The starting design was a 64-residue minibinder whose two helices lay across a DUF6292 domain-containing protein from Amycolatopsis.

Target sequence: MISRTNGHERELVLHHRLPAYLAAVSTAVGVGVESCAADFGNPASAYIALDTRLPRYPGRDVALLWDERHGWAAVVEHDSGQDLLVVAYLGGELVPGPQRLARFLAAVWRGDVPAVPVAPVLHDGEAVLLDGLRRYRPDDWQWPR

Starting binder: MSRFRLKATREFLKGFNEAHKEYFEALEFLEENGIDDPELIEALRKIKEAIREAFQEFIRRRRR

In silico complex, binder last:
Amino acid sequence: MISRTNGHERELVLHHRLPAYLAAVSTAVGVGVESCAADFGNPASAYIALDTRLPRYPGRDVALLWDERHGWAAVVEHDSGQDLLVVAYLGGELVPGPQRLARFLAAVWRGDVPAVPVAPVLHDGEAVLLDGLRRYRPDDWQWPR
Amino acid sequence: MSRFRLKATREFLKGFNEAHKEYFEALEFLEENGIDDPELIEALRKIKEAIREAFQEFIRRRRR
């Protein structure tokens, strides 16, 4: 339903496409859609809870965090509980293929990431986001074949 | 201990996803039936904003 031209159109497109993308990423990193959630606002954001631990952060829950402005990041639960500590940003593409996330997570696990994470500067997030998601549709299901 | 937190996280995500699903189903129902009710649309918008605020609190930072 489109009751307004800007917010609802974007929101409905994301509602149909972003979950399909997240499902594909979750599979590539060894979890399922039960570990995923997204917010379809502006900026959009997403979260994938992981089963894996990082050797450098034993006992801490690990997740992949994504948002339209910074792209993907690997995060761990802070010592105090609910805060998230960014371990690394993927950089590059806003909507990379799912295997890029698997390789990113492997690099994070090995510690092959900068000691101090630097948030990337991503511009034109909406245009890049919608274009990157165009291949991910529930009706045209491109994951898995 | 850490497994308990992960399980609680997944229960939160499940509830959050259900709320989103119901929001979009309601929005799509209004569109399919040509319902242009400003008060109902505004109520849905407020629900969507509440869902977004809960998610943002969950993923960005603990409130002070």
């Amino acid at each position: 339903m489109i009751s307004r031209t800007n917010g609802h159109e974007r929101e409905l497109v994301l509602h149909h496409r972003l979950p399909a993308y997240l499902a594909a990423v979750s599979t590539a990193v060894g979890v399922g859609v039960e570990s995923c959630a997204a917010d379809f606002g502006n900026p959009a954001s997403a979260y994938i809870a992981l089963d894996t631990r990082l050797p450098r952060y034993p006992g801490r829950d690990v997740a992949l965090l994504w948002d339209e402005r910074h792209g993907w990041a690997a995060v761990v639960e802070h010592d105090s509980g609910q805060d998230l500590l960014v371990v690394a940003y993927l950089g590059g593409e806003l909507v990379p293929g799912p295997q890029r996330l698997a390789r990113f997570l492997a690099a994070v696990w090995r510690g092959d990431v900068p000691a101090v994470p630097v948030a990337p500067v991503l511009h034109d997030g909406e245009a890049v986001l919608l274009d990157g998601l165009r291949r991910y549709r529930p009706d045209d299901w491109q994951w898995p074949r | 201990m850490s497994r308990f937190r992960l399980k609680a996280t997944r229960e939160f995500l499940k509830g959050f996803n259900e709320a989103h699903k119901e929001y979009f189903e309601a929005l799509e129902f209004l569109e399919e039936n040509g319902i242009d009710d400003p008060e109902l649309i505004e109520a849905l918008r407020k629900i969507k904003e509440a869902i977004r605020e809960a998610f943002q609190e969950f993923i960005r930072r603990r409130r002070r």

The structures here were modelled, so every effect on binding is a prediction rather than a measurement.

The binder's L13, F16, F55, F58 and I59 covered the target's strands around A37 and Y47, while its Y23, F24 and L27 leaned on the target helix bearing E11 and L12. Salt bridges joined binder R5, R10, K48 and R52 to target E77, D51, E11 and D39, respectively. Each step edited the parent, meaning the best binder up to that point.

## Step 1: L27Q

L27, in the binder's first helix, rested against target L12. Were the binder to take on L27Q, the predicted result would be a loss of binding. The glutamine only grazed target E11, and binder Y23, F24 and E28 lost contacts too, suggesting that a polar amide could not hold this nonpolar patch together. The leucine stayed.

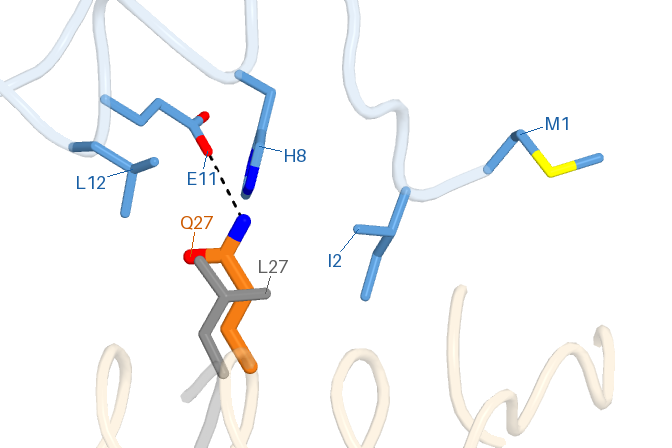
L27Q near target H8, E11 and L12, with the old side chain in gray, the new one in orange and target residues in blue. The close-ups each come from a single predicted structure, whose polar contacts are dashed; the text follows the consensus of the predictions, so the two can differ.

## Step 2: T9V, F24Y and E28A

Binder T9 brushed target Y47 and A49, F24 nestled among target E11, L12, H15 and F40, and E28 hydrogen-bonded to target H16. The complex bearing T9V, F24Y and E28A was predicted to be far looser than the parent's, and the edits were dropped. No reliable placement of the binder emerged. An added hydroxyl may have crowded the site of F24, but the three effects could not be separated.

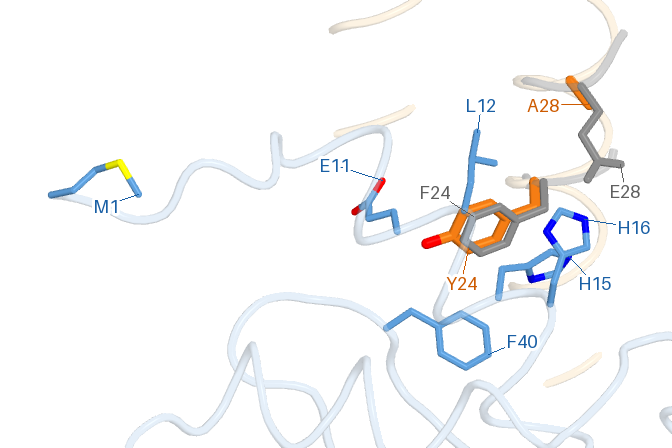
F24Y and E28A with target E11, L12, H15, H16 and F40.

## Step 3: I41Y

I41, in the binder's second helix, had no consistent partner on the target. Placed in the parent, I41Y seemed favorable to predicted binding, and it was carried forward. The tyrosine just reached target R4, while binder R5 stopped packing against target E77. So light a touch did not readily explain the gain.

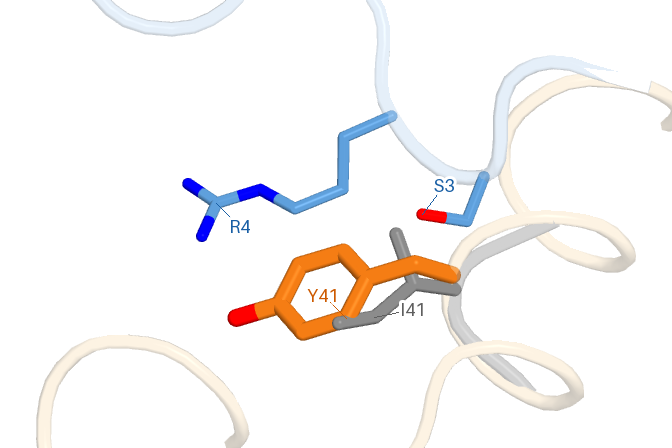
I41Y beside target S3 and R4.

## Step 4: E42F and Q56Y

Binder E42 made no lasting contact, whereas Q56 hydrogen-bonded to target S45. For the variant with E42F and Q56Y, modelled binding deteriorated, and the parent stood. F42 found no partner, Y56 bonded instead to the backbone of target P43, and binder I59 came away from target L65. The tyrosine may have disturbed local packing, though neither edit was tried alone.

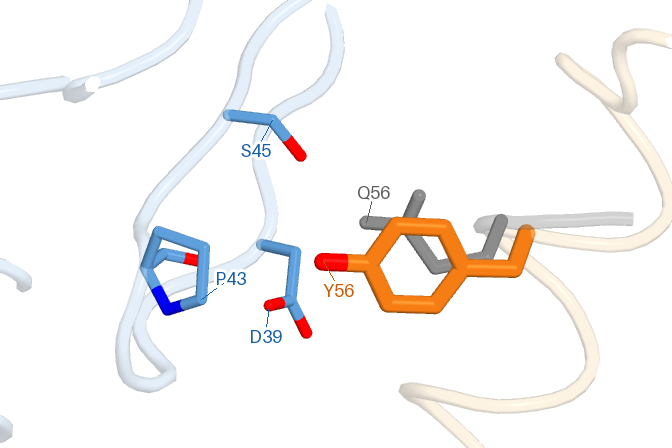
Q56Y with target D39, P43 and S45.

## Step 5: F58Y

Binder F58 lay against target Y47. The F58Y edit compromised predicted affinity and was not kept. The new ring still met target Y47, so the contacts offered no explanation; perhaps the hydroxyl shed water without finding a hydrogen bond in return.

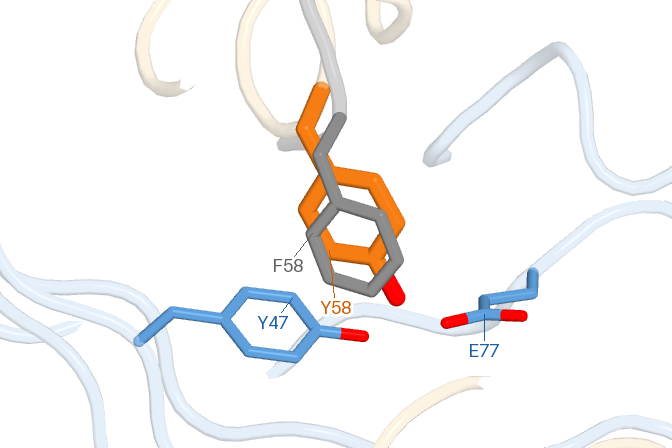
F58Y near target Y47 and E77.

## Step 6: E42T

Binder E42 still had no regular contact with the target. Were the parent to take on E42T, the expected result would be essentially no change in binding. Threonine was equally unengaged, which probably explained the indifference, although binder I59 lost its packing against target Y47. The parent was retained.

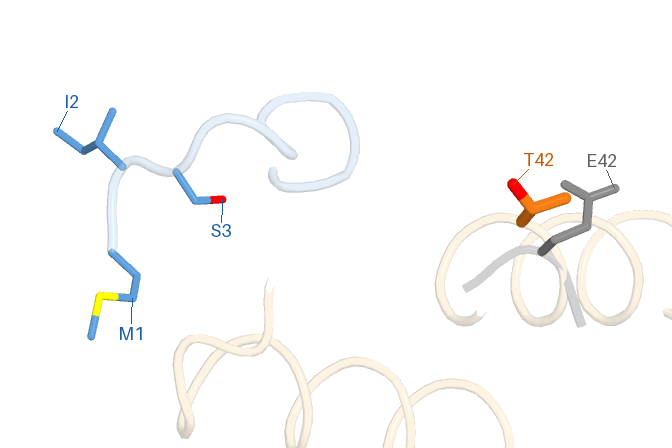
E42T with target M1, I2 and S3.

## Step 7: L13F and E31L

Binder L13 covered target S35, C36, A37 and Y47, while E31 only skimmed target H8. The complex bearing L13F and E31L was computed to be tighter, and this variant became the parent. F13 kept the same partners and L31 settled against target T5 and H8, though binder N17 slipped off target A37. A broader ring over the strands, a new nonpolar contact on the target helix, or both could have supplied the gain.

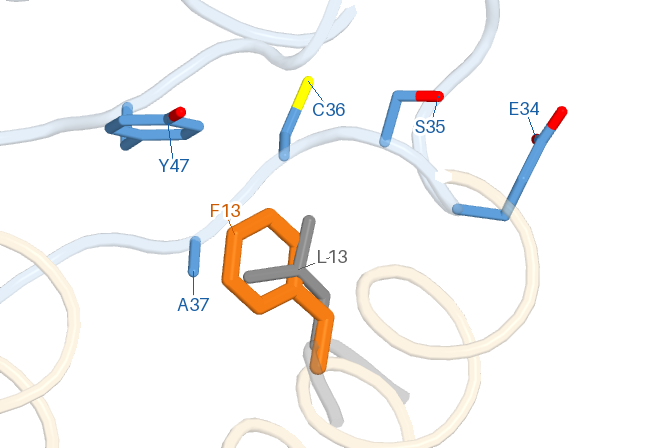
L13F with target S35, C36, A37 and Y47.

## Step 8: F16R

Binder F16 sat over target A37 and A38. In the models, F16R seemed strongly unfavorable to binding, and it was discarded. Arginine hydrogen-bonded to the backbone of target A38, but binder Y23, L27 and L31 lost packing along the target helix. That bond was probably poor compensation for trading a hydrophobic cover on the alanines for a charge.

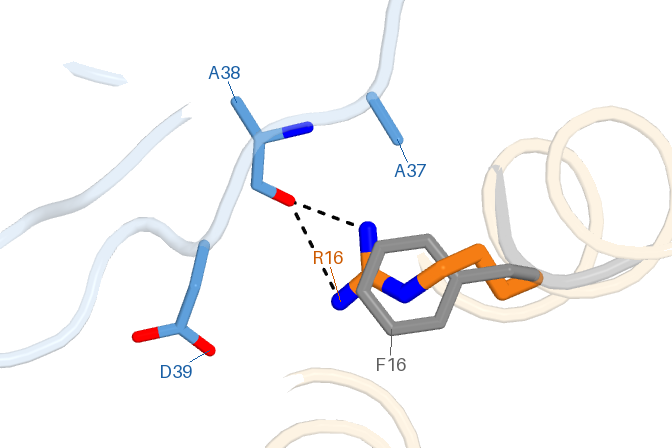
F16R beside target A37, A38 and D39.

## Step 9: Q56F

In this parent, Q56 hydrogen-bonded to target D39 and S45. For the Q56F variant, predicted binding persisted about unchanged. The ring leaned on target D39, and binder R52 lost touch with target G41. New packing may have roughly offset the lost hydrogen bonds, and the edit was not adopted.

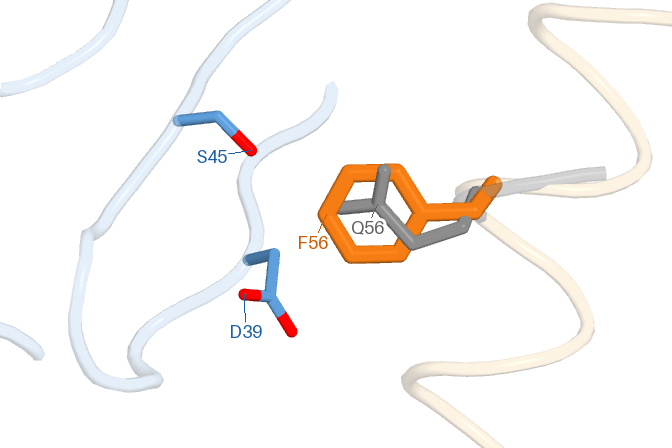
Q56F with target D39 and S45.

## Step 10: S2W and F55H

Binder S2 hydrogen-bonded to target R53 and D61, and F55 spanned two target strands, from A37 to D39 and from S45 to Y47. Together, S2W and F55H severely compromised predicted affinity, and both were dropped. The variant could not be positioned with confidence. A smaller, polar ring at the central position 55 was the likelier culprit, but the tryptophan could not be excluded.

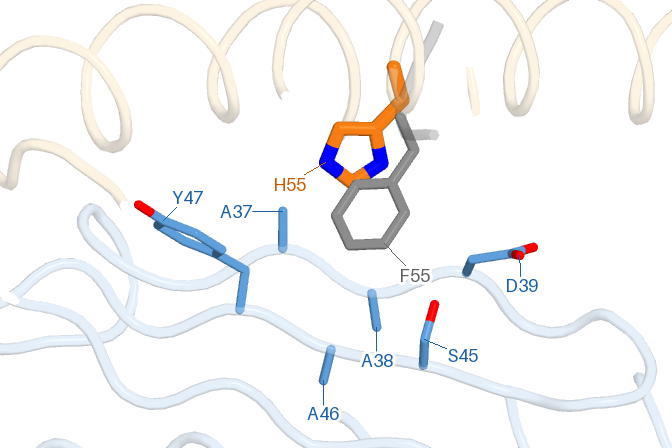
F55H, with the variant laid onto the parent's pose, among target A37 to D39 and S45 to Y47.

## Step 11: S2Q

This edit changed only binder S2, the partner of target R53 and D61. Were the binder to take on S2Q, binding would be expected to stay about the same. Glutamine made only glancing contact with those residues, suggesting that the serine's hydrogen bonds, out on a terminal loop, were worth little. The parent stood.

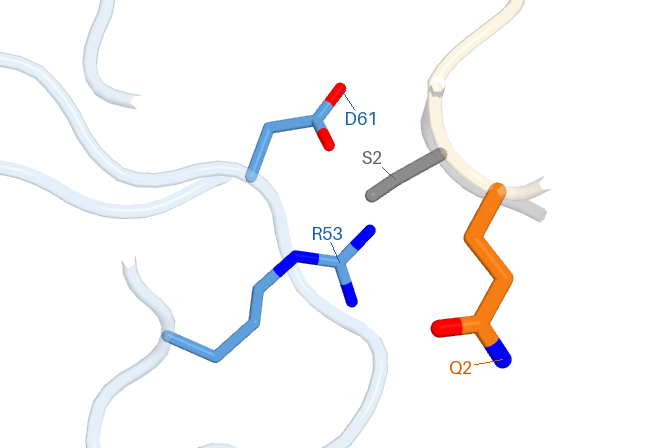
S2Q near target R53 and D61.

## Step 12: F58I

The ring of binder F58 still rested on target Y47. The complex bearing F58I was predicted to be far looser, so phenylalanine stayed. Isoleucine left Y47 and merely brushed target L84, while binder L6 parted from target D51. Taken with F58Y, this suggested a site suited to a flat aromatic ring without a polar tip.

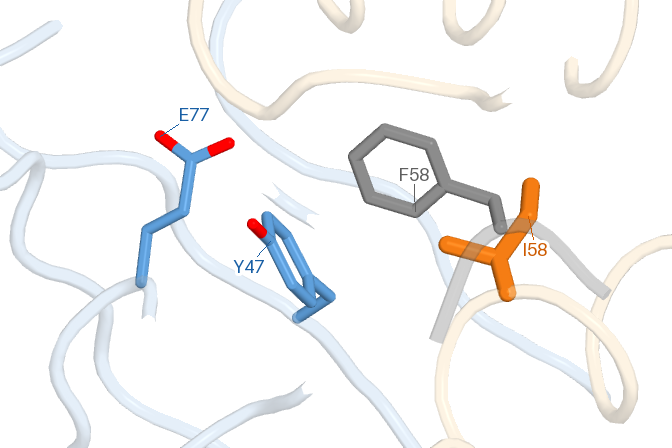
F58I with target Y47 and E77.

## Step 13: N33G and R62N

Binder N33 had no stable contact, and R62 lightly touched target G81 and Q82. Placed in the parent, N33G and R62N seemed inconsequential for computed binding, and neither was kept. G33 remained unengaged, while N62 lay against target L84 and paired with its backbone. That main-chain hydrogen bond required no particular side chain and apparently brought no net benefit.

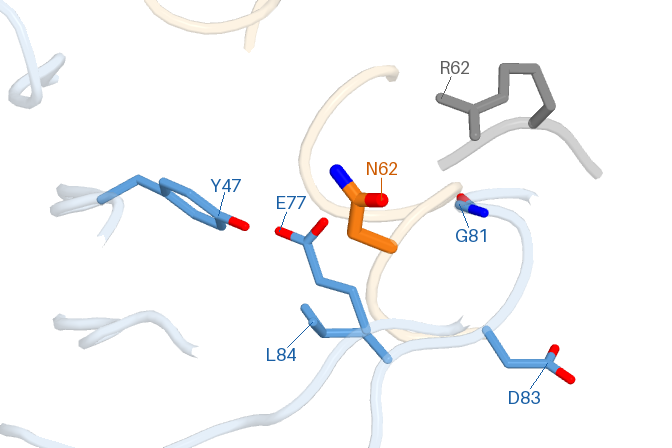
R62N, with the old binder laid onto the new pose, near target E77, G81, D83 and L84.

## Step 14: P38E

P38, near the start of the binder's second helix, had no persistent target contact. For the P38E variant, predicted binding improved, making it the new parent. Glutamate formed a salt bridge with target R4, and binder Y41 now packed against that arginine, although binder L31 lost target T5 and binder R52 lost target G41. Holding the arginine with both an opposite charge and a ring plausibly outweighed those losses.

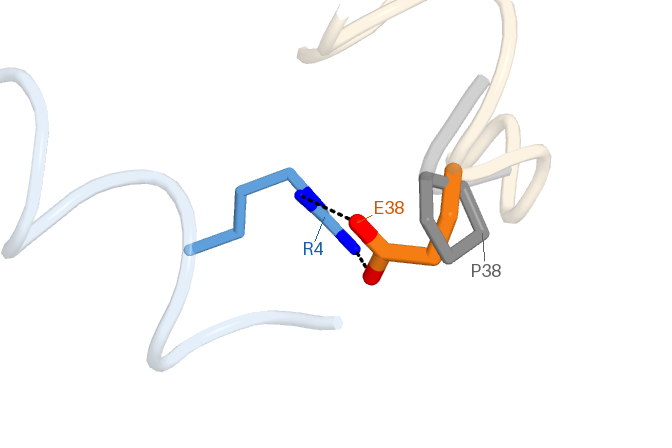
P38E beside target R4.

## Step 15: E25G

E25, in the binder's first helix, did not reliably engage the target. The E25G edit left predicted affinity about where it was and was not carried forward. Glycine made no steady contact either, and any cost of its flexibility within a helix did not show.

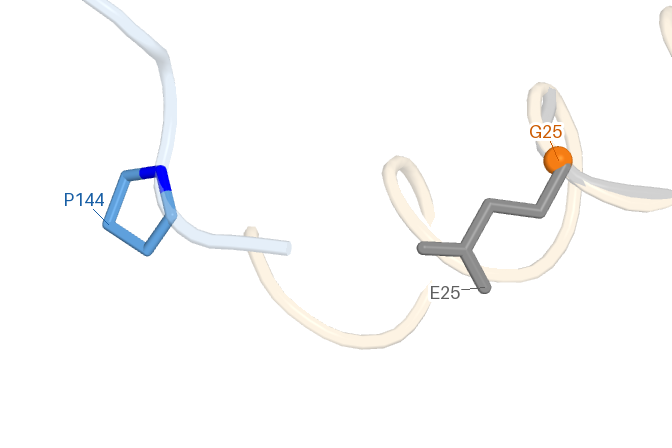
E25G with target P144.

## Step 16: S2E, H20Q and Q56H

Binder S2 hydrogen-bonded to target R53, H20 rested on target F40, and Q56 by now only grazed target D39 and S45. The complex bearing S2E, H20Q and Q56H was predicted to be tighter than the parent's, and all three were kept.

Q20 preserved the contact with target F40 and added a hydrogen bond to the backbone of target A38, while H56 bonded to target D39. E2 had no steady partner, but binder R3 now bonded to the backbone of target D51 and lay against target R53, despite their like charges. Binder R5, L6 and F16 gave up some contacts. The new hydrogen bonds may have driven the gain, but no single edit could be credited.

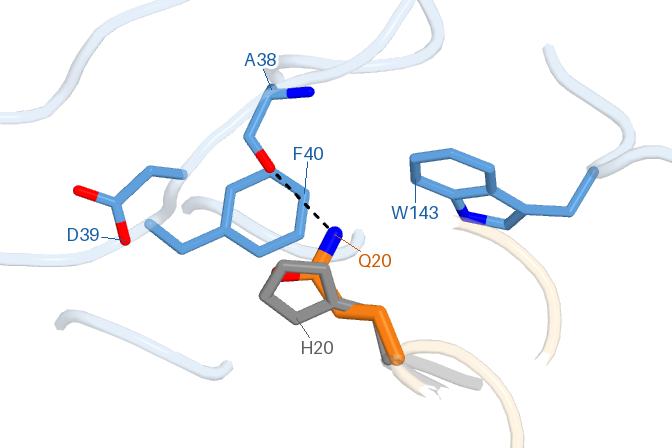
H20Q with target A38, D39, F40 and W143.

## Step 17: R62K

Binder R62 now formed a salt bridge with target E77, packed against target E77 and L84, and paired with the backbone of target Q82 and L84. In the models, R62K seemed of little consequence for binding, and arginine stayed. Lysine scarcely reached target Q82 and binder R63 and R64 lost their backbone bonds, while binder L6 regained target D51. The tail's contacts probably contributed less than their appearance suggested.

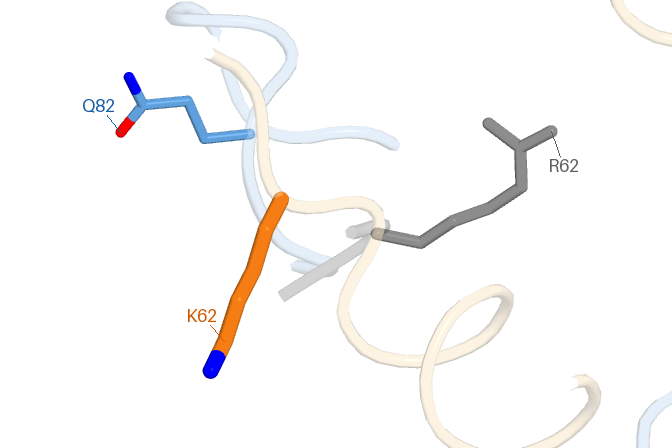
R62K, with the old binder laid onto the new pose, beside target Q82.

## The design and its target

The best design came from step 16. It carried S2E, L13F, H20Q, E31L, P38E, I41Y and Q56H, had a confidently modelled interface, and was predicted to bind far better than the starting design.

Final binder: MERFRLKATREFFKGFNEAQKEYFEALEFLLENGIDDEELYEALRKIKEAIREAFHEFIRRRRR

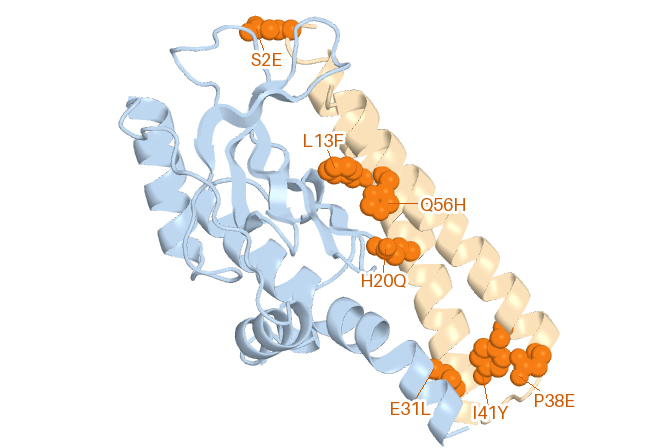
The whole final complex, with the target in pale blue, the binder in pale orange and side chains that differ from the start as orange spheres.

The predictions favored an aromatic cover over the target's strands around A37 and Y47, supplied by binder F13, F16, F55 and F58. Single edits made that case most clearly at 16 and 58. Along the target helix they favored nonpolar side chains, notably leucine at binder position 27 and, on the evidence of combined edits, F24 and L31. Target R4 appeared best served by an acid at binder position 38 with tyrosine nearby at 41. Hydrogen-bonding side chains at binder positions 20 and 56 suited target A38 and D39, although 56 also tolerated phenylalanine.

Binder positions 2, 25, 33, 42 and 62 each accepted a change with little predicted effect. The things to avoid were a positive charge at 16, a polar amide at 27, and a hydroxyl or loss of the ring at 58. More tentatively, the predictions also argued against more polar rings at 24 and 55.